A glutamate on one strand of the target played a double role in the binding site, offering both a charge for salt bridges and a short hydrocarbon stem for packing. The target was a GreA/GreB transcription elongation factor C-terminal domain-containing protein from Bdellovibrionales, and its partner was an 88-residue minibinder. All structures were modelled, so every binding effect is a prediction rather than a measurement.

Target sequence: MDKLKFIEHVRSQLLKDMAVLKEAARATAEAATHEESKPENEYDTRGLEASYLAGAQSKRIVETEELLVIYKHLEPKMFGPNDPISATALVQVELNDKKMFFFLMPKGGGLNIDFEGQRIQTITPNSPLGEALLGLKVGQVAIVEKGDQVLEYEILSVQ

Starting binder: SRRERIIAQIREKLAEAREALEVARRLQGERGNLSPDELQRFFSSPMNPGEQFQQLPLASFRNLQEAIDFLEIFIRRLERLLRRVQRQ

A model of the two together, with the target as the first chain:
């Protein structure tokens, strides 16, 4: 997997997401202006519902723009098998015979990206798995507690 | 063995966290509650003794007291995890 191409793919996807969010927000605002700015009776909640949706869409737009800035200025570190994992590591792990990719970001966890036939999930150092991965190397095991279970993620590769 | 590797990893991280807590408490006693910039400089720069604690997210806290609070909780979690793994 090409790490730099993956990062550029994420930038491209965030730009597409932003365009969709802005169009949805424009359409919601137009609907609120046309009909719901003047309630017809005390039980008419259509304008209030459009206002809540516009607020949620604006928050998503701000969050997506923050991610775009992060990825635009991202200077990823290149990792070898003896390098301790830190921010910008692209990590392949194995849990219960299933291989997974995680991209460790200072901010902006929780994205699911499909790239070159692989699913990559972004995580932060403050997440349980991100915290467990910090400082580990290829061949070591990240341990995550989930209720009464202990999940063991074996580190297969780091880029 | 895998279990032995996991135990060794937890013990290493626990030793690092305990040392970091001792360093952080001494630093607080000597210099008070560092600013975010001072904290980042102490724990992130290769020119400082705190750089050795890179497995810990210490540079991201707003002040030294928050880093100390984190370390105290983190140590207890690692101790519990070690006991769980050793029971296996």
């Amino acid at each position: 997997m090409d790490k730099l191409k993956f990062i550029e793919h994420v930038r491209s996807q965030l730009l597409k997401d932003m365009a969709v969010l802005k169009e949805a927000a424009r359409a919601t605002a137009e609907a609120a202006t046309h009909e719901e700015s003047k309630p017809e009776n005390e039980y008419d909640t259509r304008g209030l519902e459009a206002s809540y949706l516009a607020g949620a869409q604006s928050k998503r737009i701000v969050e997506t723009e923050e991610l775009l800035v992060i990825y635009k200025h991202l200077e990823p570190k290149m990792f070898g098998p003896n390098d301790p994992i830190s921010a910008t590591a692209l990590v392949q792990v194995e849990l219960n015979d299933k291989k997974m990719f995680f991209f460790l970001m200072p901010k902006g966890g929780g994205l699911n990206i499909d790239f070159e036939g692989q699913r990559i999930q972004t995580i932060t150092p403050n997440s349980p798995l991100g915290e467990a991965l910090l400082g580990l190397k290829v061949g070591q095991v990240a341990i995550v507690e989930k209720g009464d279970q202990v999940l063991e993620y074996e580190i297969l590769s780091v880029q | 063995s895998r279990r032995e590797r996991i135990i060794a990893q937890i013990r290493e991280k626990l030793a690092e966290a305990r040392e970091a807590l001792e360093v952080a408490r001494r630093l607080q006693g000597e210099r008070g509650n560092l600013s975010p910039d001072e904290l980042q400089r102490f724990f992130s720069s290769p020119m400082n003794p705190g750089e050795q604690f890179q497995q810990l997210p210490l540079a991201s806290f707003r002040n030294l007291q928050e880093a100390i609070d984190f370390l105290e909780i983190f140590i207890r979690r690692l101790e519990r995890l070690l006991r769980r793994v050793q029971r296996q």

That glutamate, target E145, paired with R80 and R84 of binder helix 4, while binder L81 lay against it and target I143. Helix 1 ran along target G139 to I143. All mutations were in the binder, and every residue numbered above 88 belongs to the target.

## Mutant 1

The L34P/V85L/Q86E mutant, built from the starting design, was predicted to be the weaker binder. Neither loop residue L34 nor V85 and Q86 in helix 4 had steadily touched the target, and the mutant could not be placed reliably, so contacts did not explain the loss. The starting sequence remained the working design.

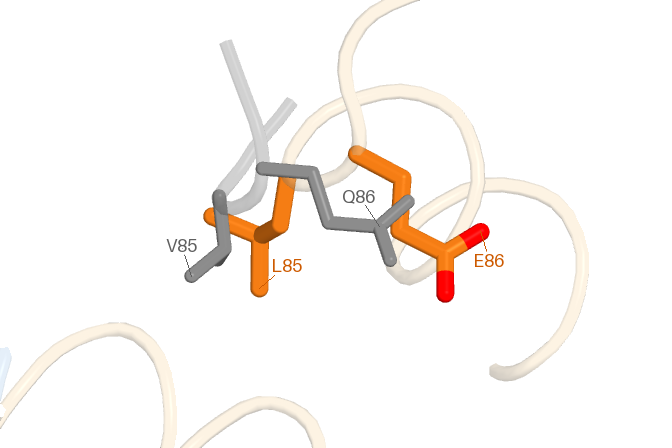
V85L and Q86E, with old side chains gray and new ones orange; target residues, blue in other close-ups, are too distant to appear. Only one of the repeated predictions is pictured each time, with dashes for its possible hydrogen bonds; the text counts only contacts that most of the models share.

## Mutant 2

P57L, R77N and L81F were computed to be highly unfavorable. Loop residue P57 had rested on target L134, while in helix 4, R77 had paired with E131 and L81 had covered I143 and E145. No dependable pose emerged, although neutral asparagine could not have kept the salt bridge.

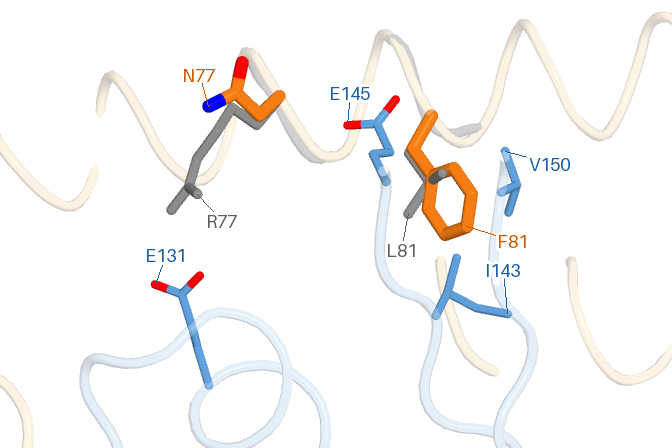
L81F and R77N laid onto the earlier pose, with target E131, I143, E145 and V150.

## Mutant 3

Following Q55E, I73G and V85F, the target was expected to be bound better than by the working design. In helix 3, E55 kept its predecessor's contact with target G135 and added target P84 and S86. In helix 4, where neither original residue had made steady contact, G73 grazed E131 and F85 reached I143 and V150, a nonpolar patch suited to an aromatic ring.

Elsewhere, Q9 gained L136, P57 gained P125 and F70 gained L134, while I6 lost E152. No mutation could be credited alone, and all three were carried forward.

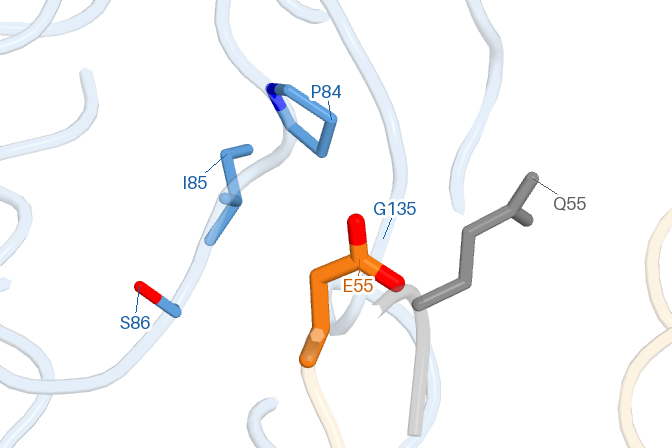
Q55E, with the old binder laid onto the new pose, beside target P84, I85, S86 and G135.

## Mutant 4

I6Y and Q9E greatly destabilized the modelled complex. In helix 1, I6 had sat against target V141 and I143, and Q9 had touched L136 and Q140 while hydrogen-bonding to the V141 backbone. The new arrangement was uncertain, but tyrosine may have crowded the strand, and glutamate lacks glutamine's hydrogen-bond donor.

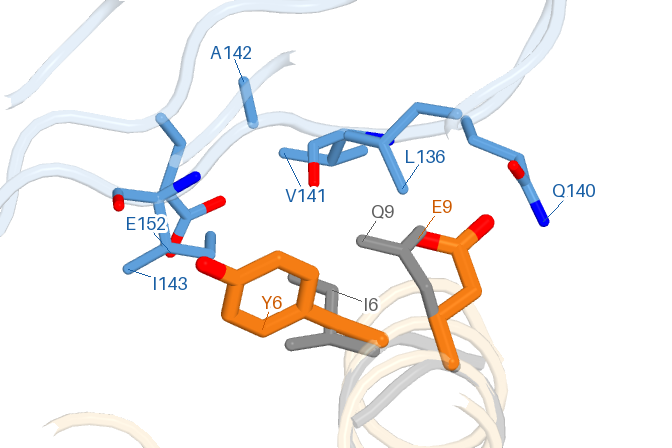
I6Y and Q9E laid onto the earlier pose, with target L136, Q140 to I143, and E152.

## Mutant 5

The I6E/F85D mutant was a far weaker predicted binder than the working design. I6 and F85 had together covered target V141, I143 and V150. Their replacements could not be located with confidence, but carboxylates probably suited neither this nonpolar surface nor the acidic E152 beside it.

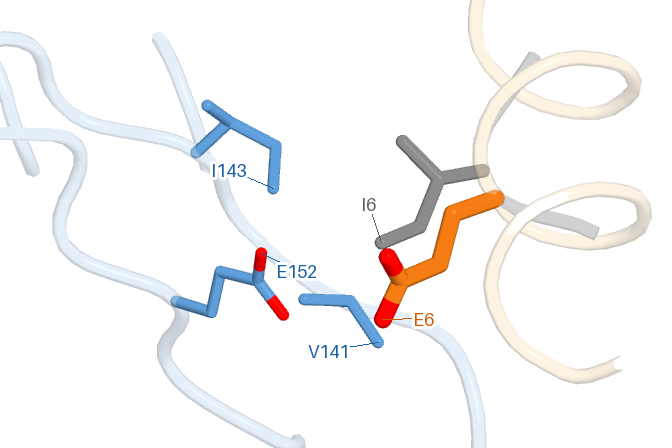
I6E laid onto the earlier pose, with target V141, I143 and E152.

## Mutant 6

R5Y, K13N and R77N were strongly unfavorable in the prediction. R5 had hydrogen-bonded to the target G139 backbone, K13 had leaned on G135, and R77 had bridged to E131. No clear binding mode remained. A second setback involving R77N suggested that its salt bridge mattered, though the mutation was never isolated.

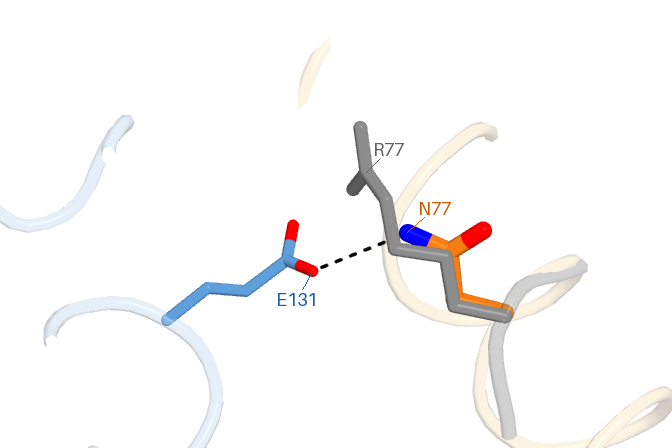
R77N beside target E131.

## Mutant 7

After I6V and L81Y, the target was expected to be bound far worse. Both original side chains had met target I143, from helices 1 and 4 respectively. Shortening one and enlarging the other may have spoiled their joint fit, but there was no trustworthy pose to confirm this.

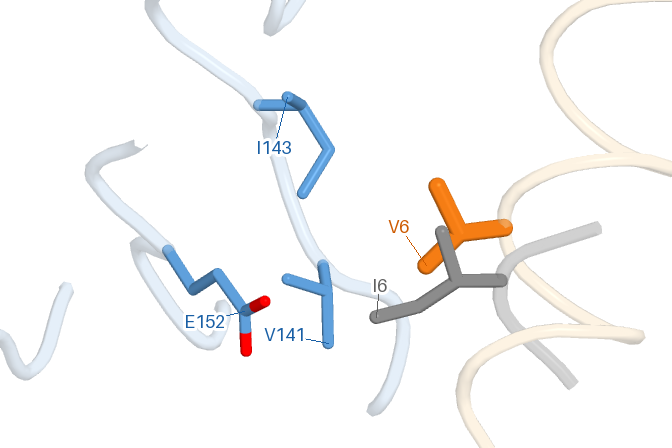
I6V beside target V141, I143 and E152.

## Mutant 8

F70M, R80K and L81R severely destabilized the computed complex. Along helix 4, F70 had contacted target L134, R80 had paired with E145, and L81 had lain across I143 and E145. With the new geometry unresolved, the lost ring, shorter basic side chain and added charge all remained possible causes.

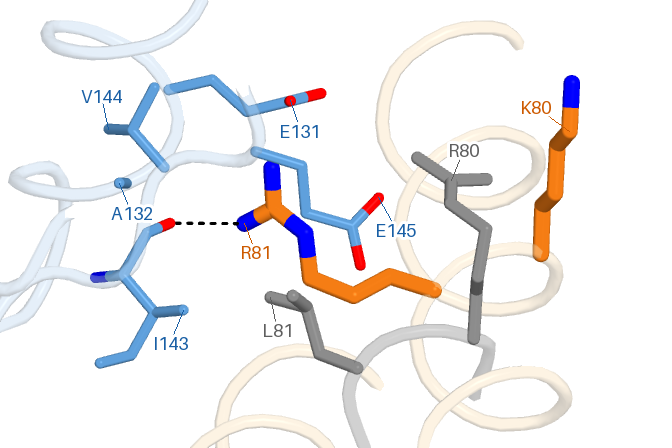
L81R and R80K beside target E131, A132, I143, V144 and E145.

## Mutant 9

The K13Q/F74K mutant was predicted to be a stronger binder than the working design. Position 13 in helix 1 moved its contact from target G135 to L136. In helix 4, F74 had pressed against E131, whereas K74 only brushed E131 and L134, and elsewhere I6 lost I143. These contacts did not readily explain the gain. Both mutations were carried forward.

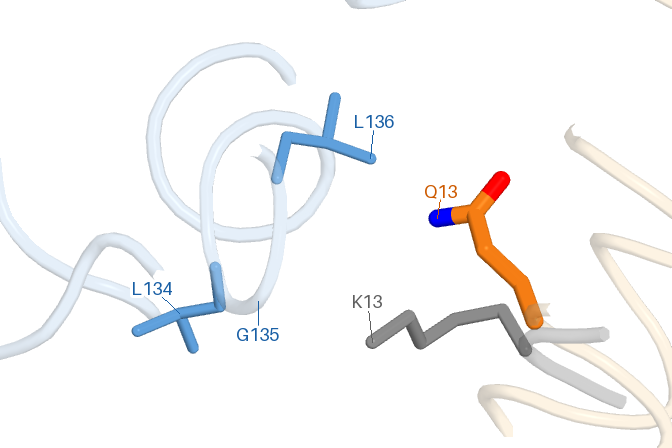
K13Q beside target L134, G135 and L136.

## Mutant 10

Q52L and the reversion K74F were computed to be favorable. Position 52 in helix 3 made no steady target contact before or after, while the restored F74 settled against E131 and L134, which lysine had merely skimmed. The ring plausibly filled this surface better, although an indirect contribution from L52 could not be excluded. Both entered the working design.

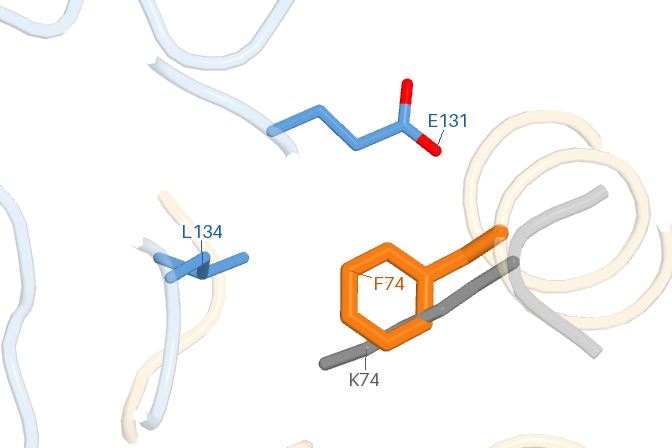
K74F beside target E131 and L134.

## Mutant 11

Following Q9L, A20L and S60N, much poorer binding was predicted. Q9 and loop residue S60 had hydrogen-bonded to the target backbone at V141 and P106 respectively, while A20 in helix 1 had no lasting contact. The mutant's placement was unreliable, but a leucine side chain could not have replaced the bond made by Q9.

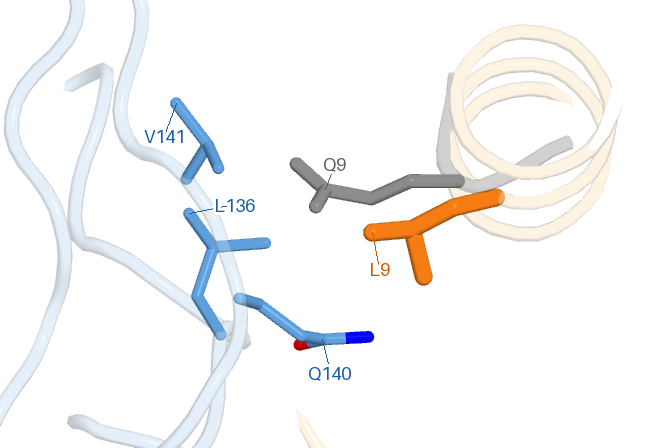
Q9L laid onto the earlier pose, with target L136, Q140 and V141.

## Mutant 12

Q9I and F74L sharply destabilized the modelled complex, leaving no convincing pose. They removed the amide facing target V141 and the ring covering E131 and L134. Glutamate, leucine and isoleucine at position 9 had now all accompanied large losses, suggesting a need for glutamine, although none was tested alone.

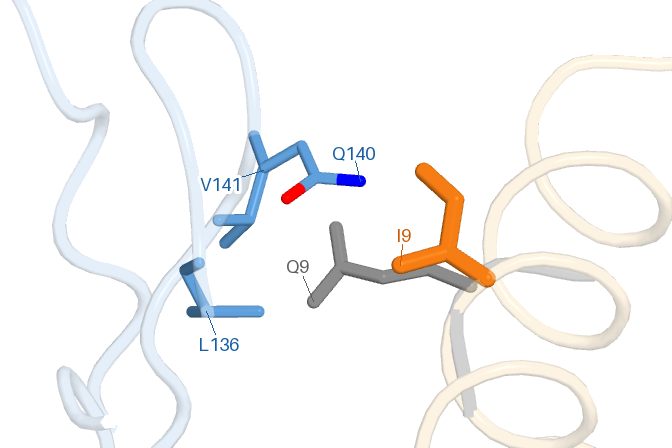
Q9I laid onto the earlier pose, with target L136, Q140 and V141.

## Mutant 13

The R2K/L81F mutant was predicted to be by far the weaker binder. In helix 1, R2 had bridged target E152 and E154, but K2 held only E152. F81 kept leucine's contacts and added V150, yet R77 lost A132, R80 its packing against E145, and R84 its hydrogen bond to the D148 backbone. The bulkier ring may have displaced helix 4, compounding the loss of arginine's broad charged group.

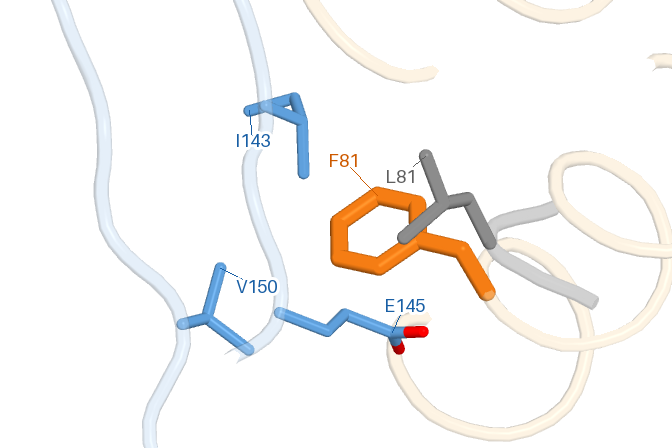
L81F beside target I143, E145 and V150.

## Mutant 14

F70L, R84K and F85Y, all in helix 4, were unfavorable for computed binding. L70 gave up the ring's contacts with target P125, E131 and L134. K84 retained the E145 salt bridge but lost D148 and V150, and Y85 kept I143 while trading V150 for a hydrogen bond to E152.

Binder P46 gained target P84 and G135, and binder E51 paired with target K77, but E55, P57 and A59 lost packing. The new contacts apparently did not repay those surrendered.

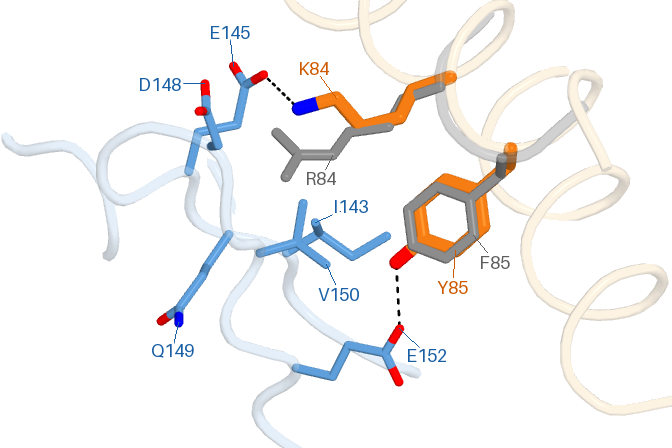
R84K and F85Y beside target I143, E145, D148, Q149, V150 and E152.

## Mutant 15

After I6L and L81R, the target was expected to be bound less well. L6 added target I143 to the existing V141 contact, and R81 stayed on I143 while replacing packing against E145 with a salt bridge. However, R5 lost its bond to G139, and R77 and R80 lost packing against A132 and E145, which perhaps outweighed the local gains.

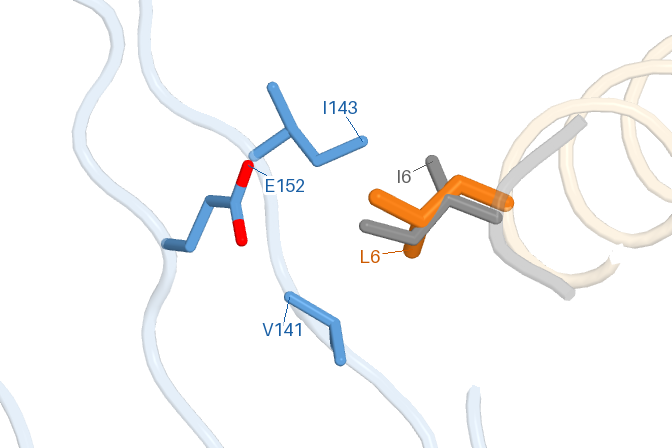
I6L beside target V141, I143 and E152.

## Mutant 16

Q13G and L81K left the predicted stability of the complex about unchanged. G13 lost glutamine's contact with target L136, and R77 lost A132. K81 preserved leucine's packing against I143 and E145, presumably through its hydrocarbon stem, and added a hydrogen bond to the I143 backbone. Gains and losses may have cancelled, and neither mutation was kept.

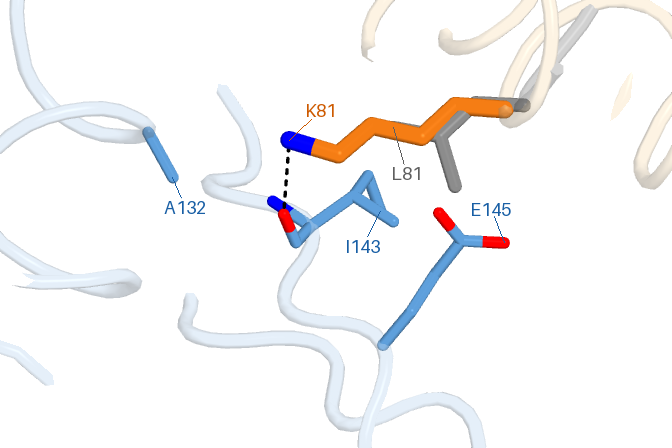
L81K beside target A132, I143 and E145.

## Mutant 17

The R5I/A59P/F74W mutant was a much weaker binder in the model. R5 had bonded to target G139, loop residue A59 had touched P106, and F74 had covered E131 and L134. Without a reliable pose, a lost hydrogen bond, a constrained loop and an oversized ring were all plausible explanations.

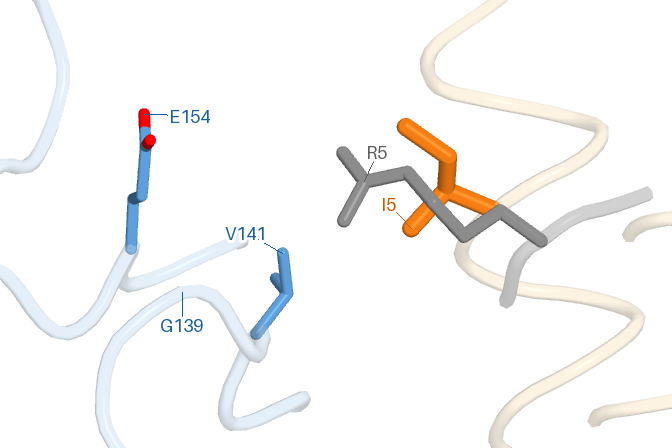
R5I beside target G139, V141 and E154.

## What the predictions favored

The best design was mutant 10, which carried K13Q, Q52L, Q55E, I73G and V85F. It was predicted to bind far better than the starting design, through a confidently modelled interface.

Final binder: SRRERIIAQIREQLAEAREALEVARRLQGERGNLSPDELQRFFSSPMNPGELFQELPLASFRNLQEAIDFLEGFIRRLERLLRRFQRQ

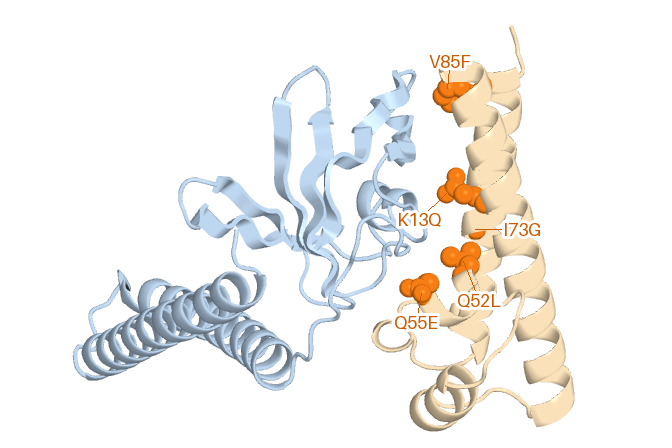
The whole final complex, with the target pale blue, the binder pale orange and side chains that differ from the start as orange spheres.

The predictions favored closely fitted nonpolar side chains over two target patches. Binder I6, L81 and F85 covered the strand surface of V141, I143 and V150, while the rings of F70 and F74 covered E131 and L134. Arginines met the surrounding glutamates, with R2 at E152 and E154, R77 at E131, and R80 and R84 at E145. Hydrogen bonds from R5, Q9, S60 and R84 engaged the target backbone, and Q13, E55, P57 and A59 added packing against its loops.

The changes to avoid, inferred from mutations made in combination, were acids at binder positions 6 and 85, replacement of I6 or Q9, loss of the F70 ring, and substitution of the interface arginines, even by lysine. At position 81, lysine appeared tolerable, whereas aromatic residues and arginine always accompanied weaker predicted binding.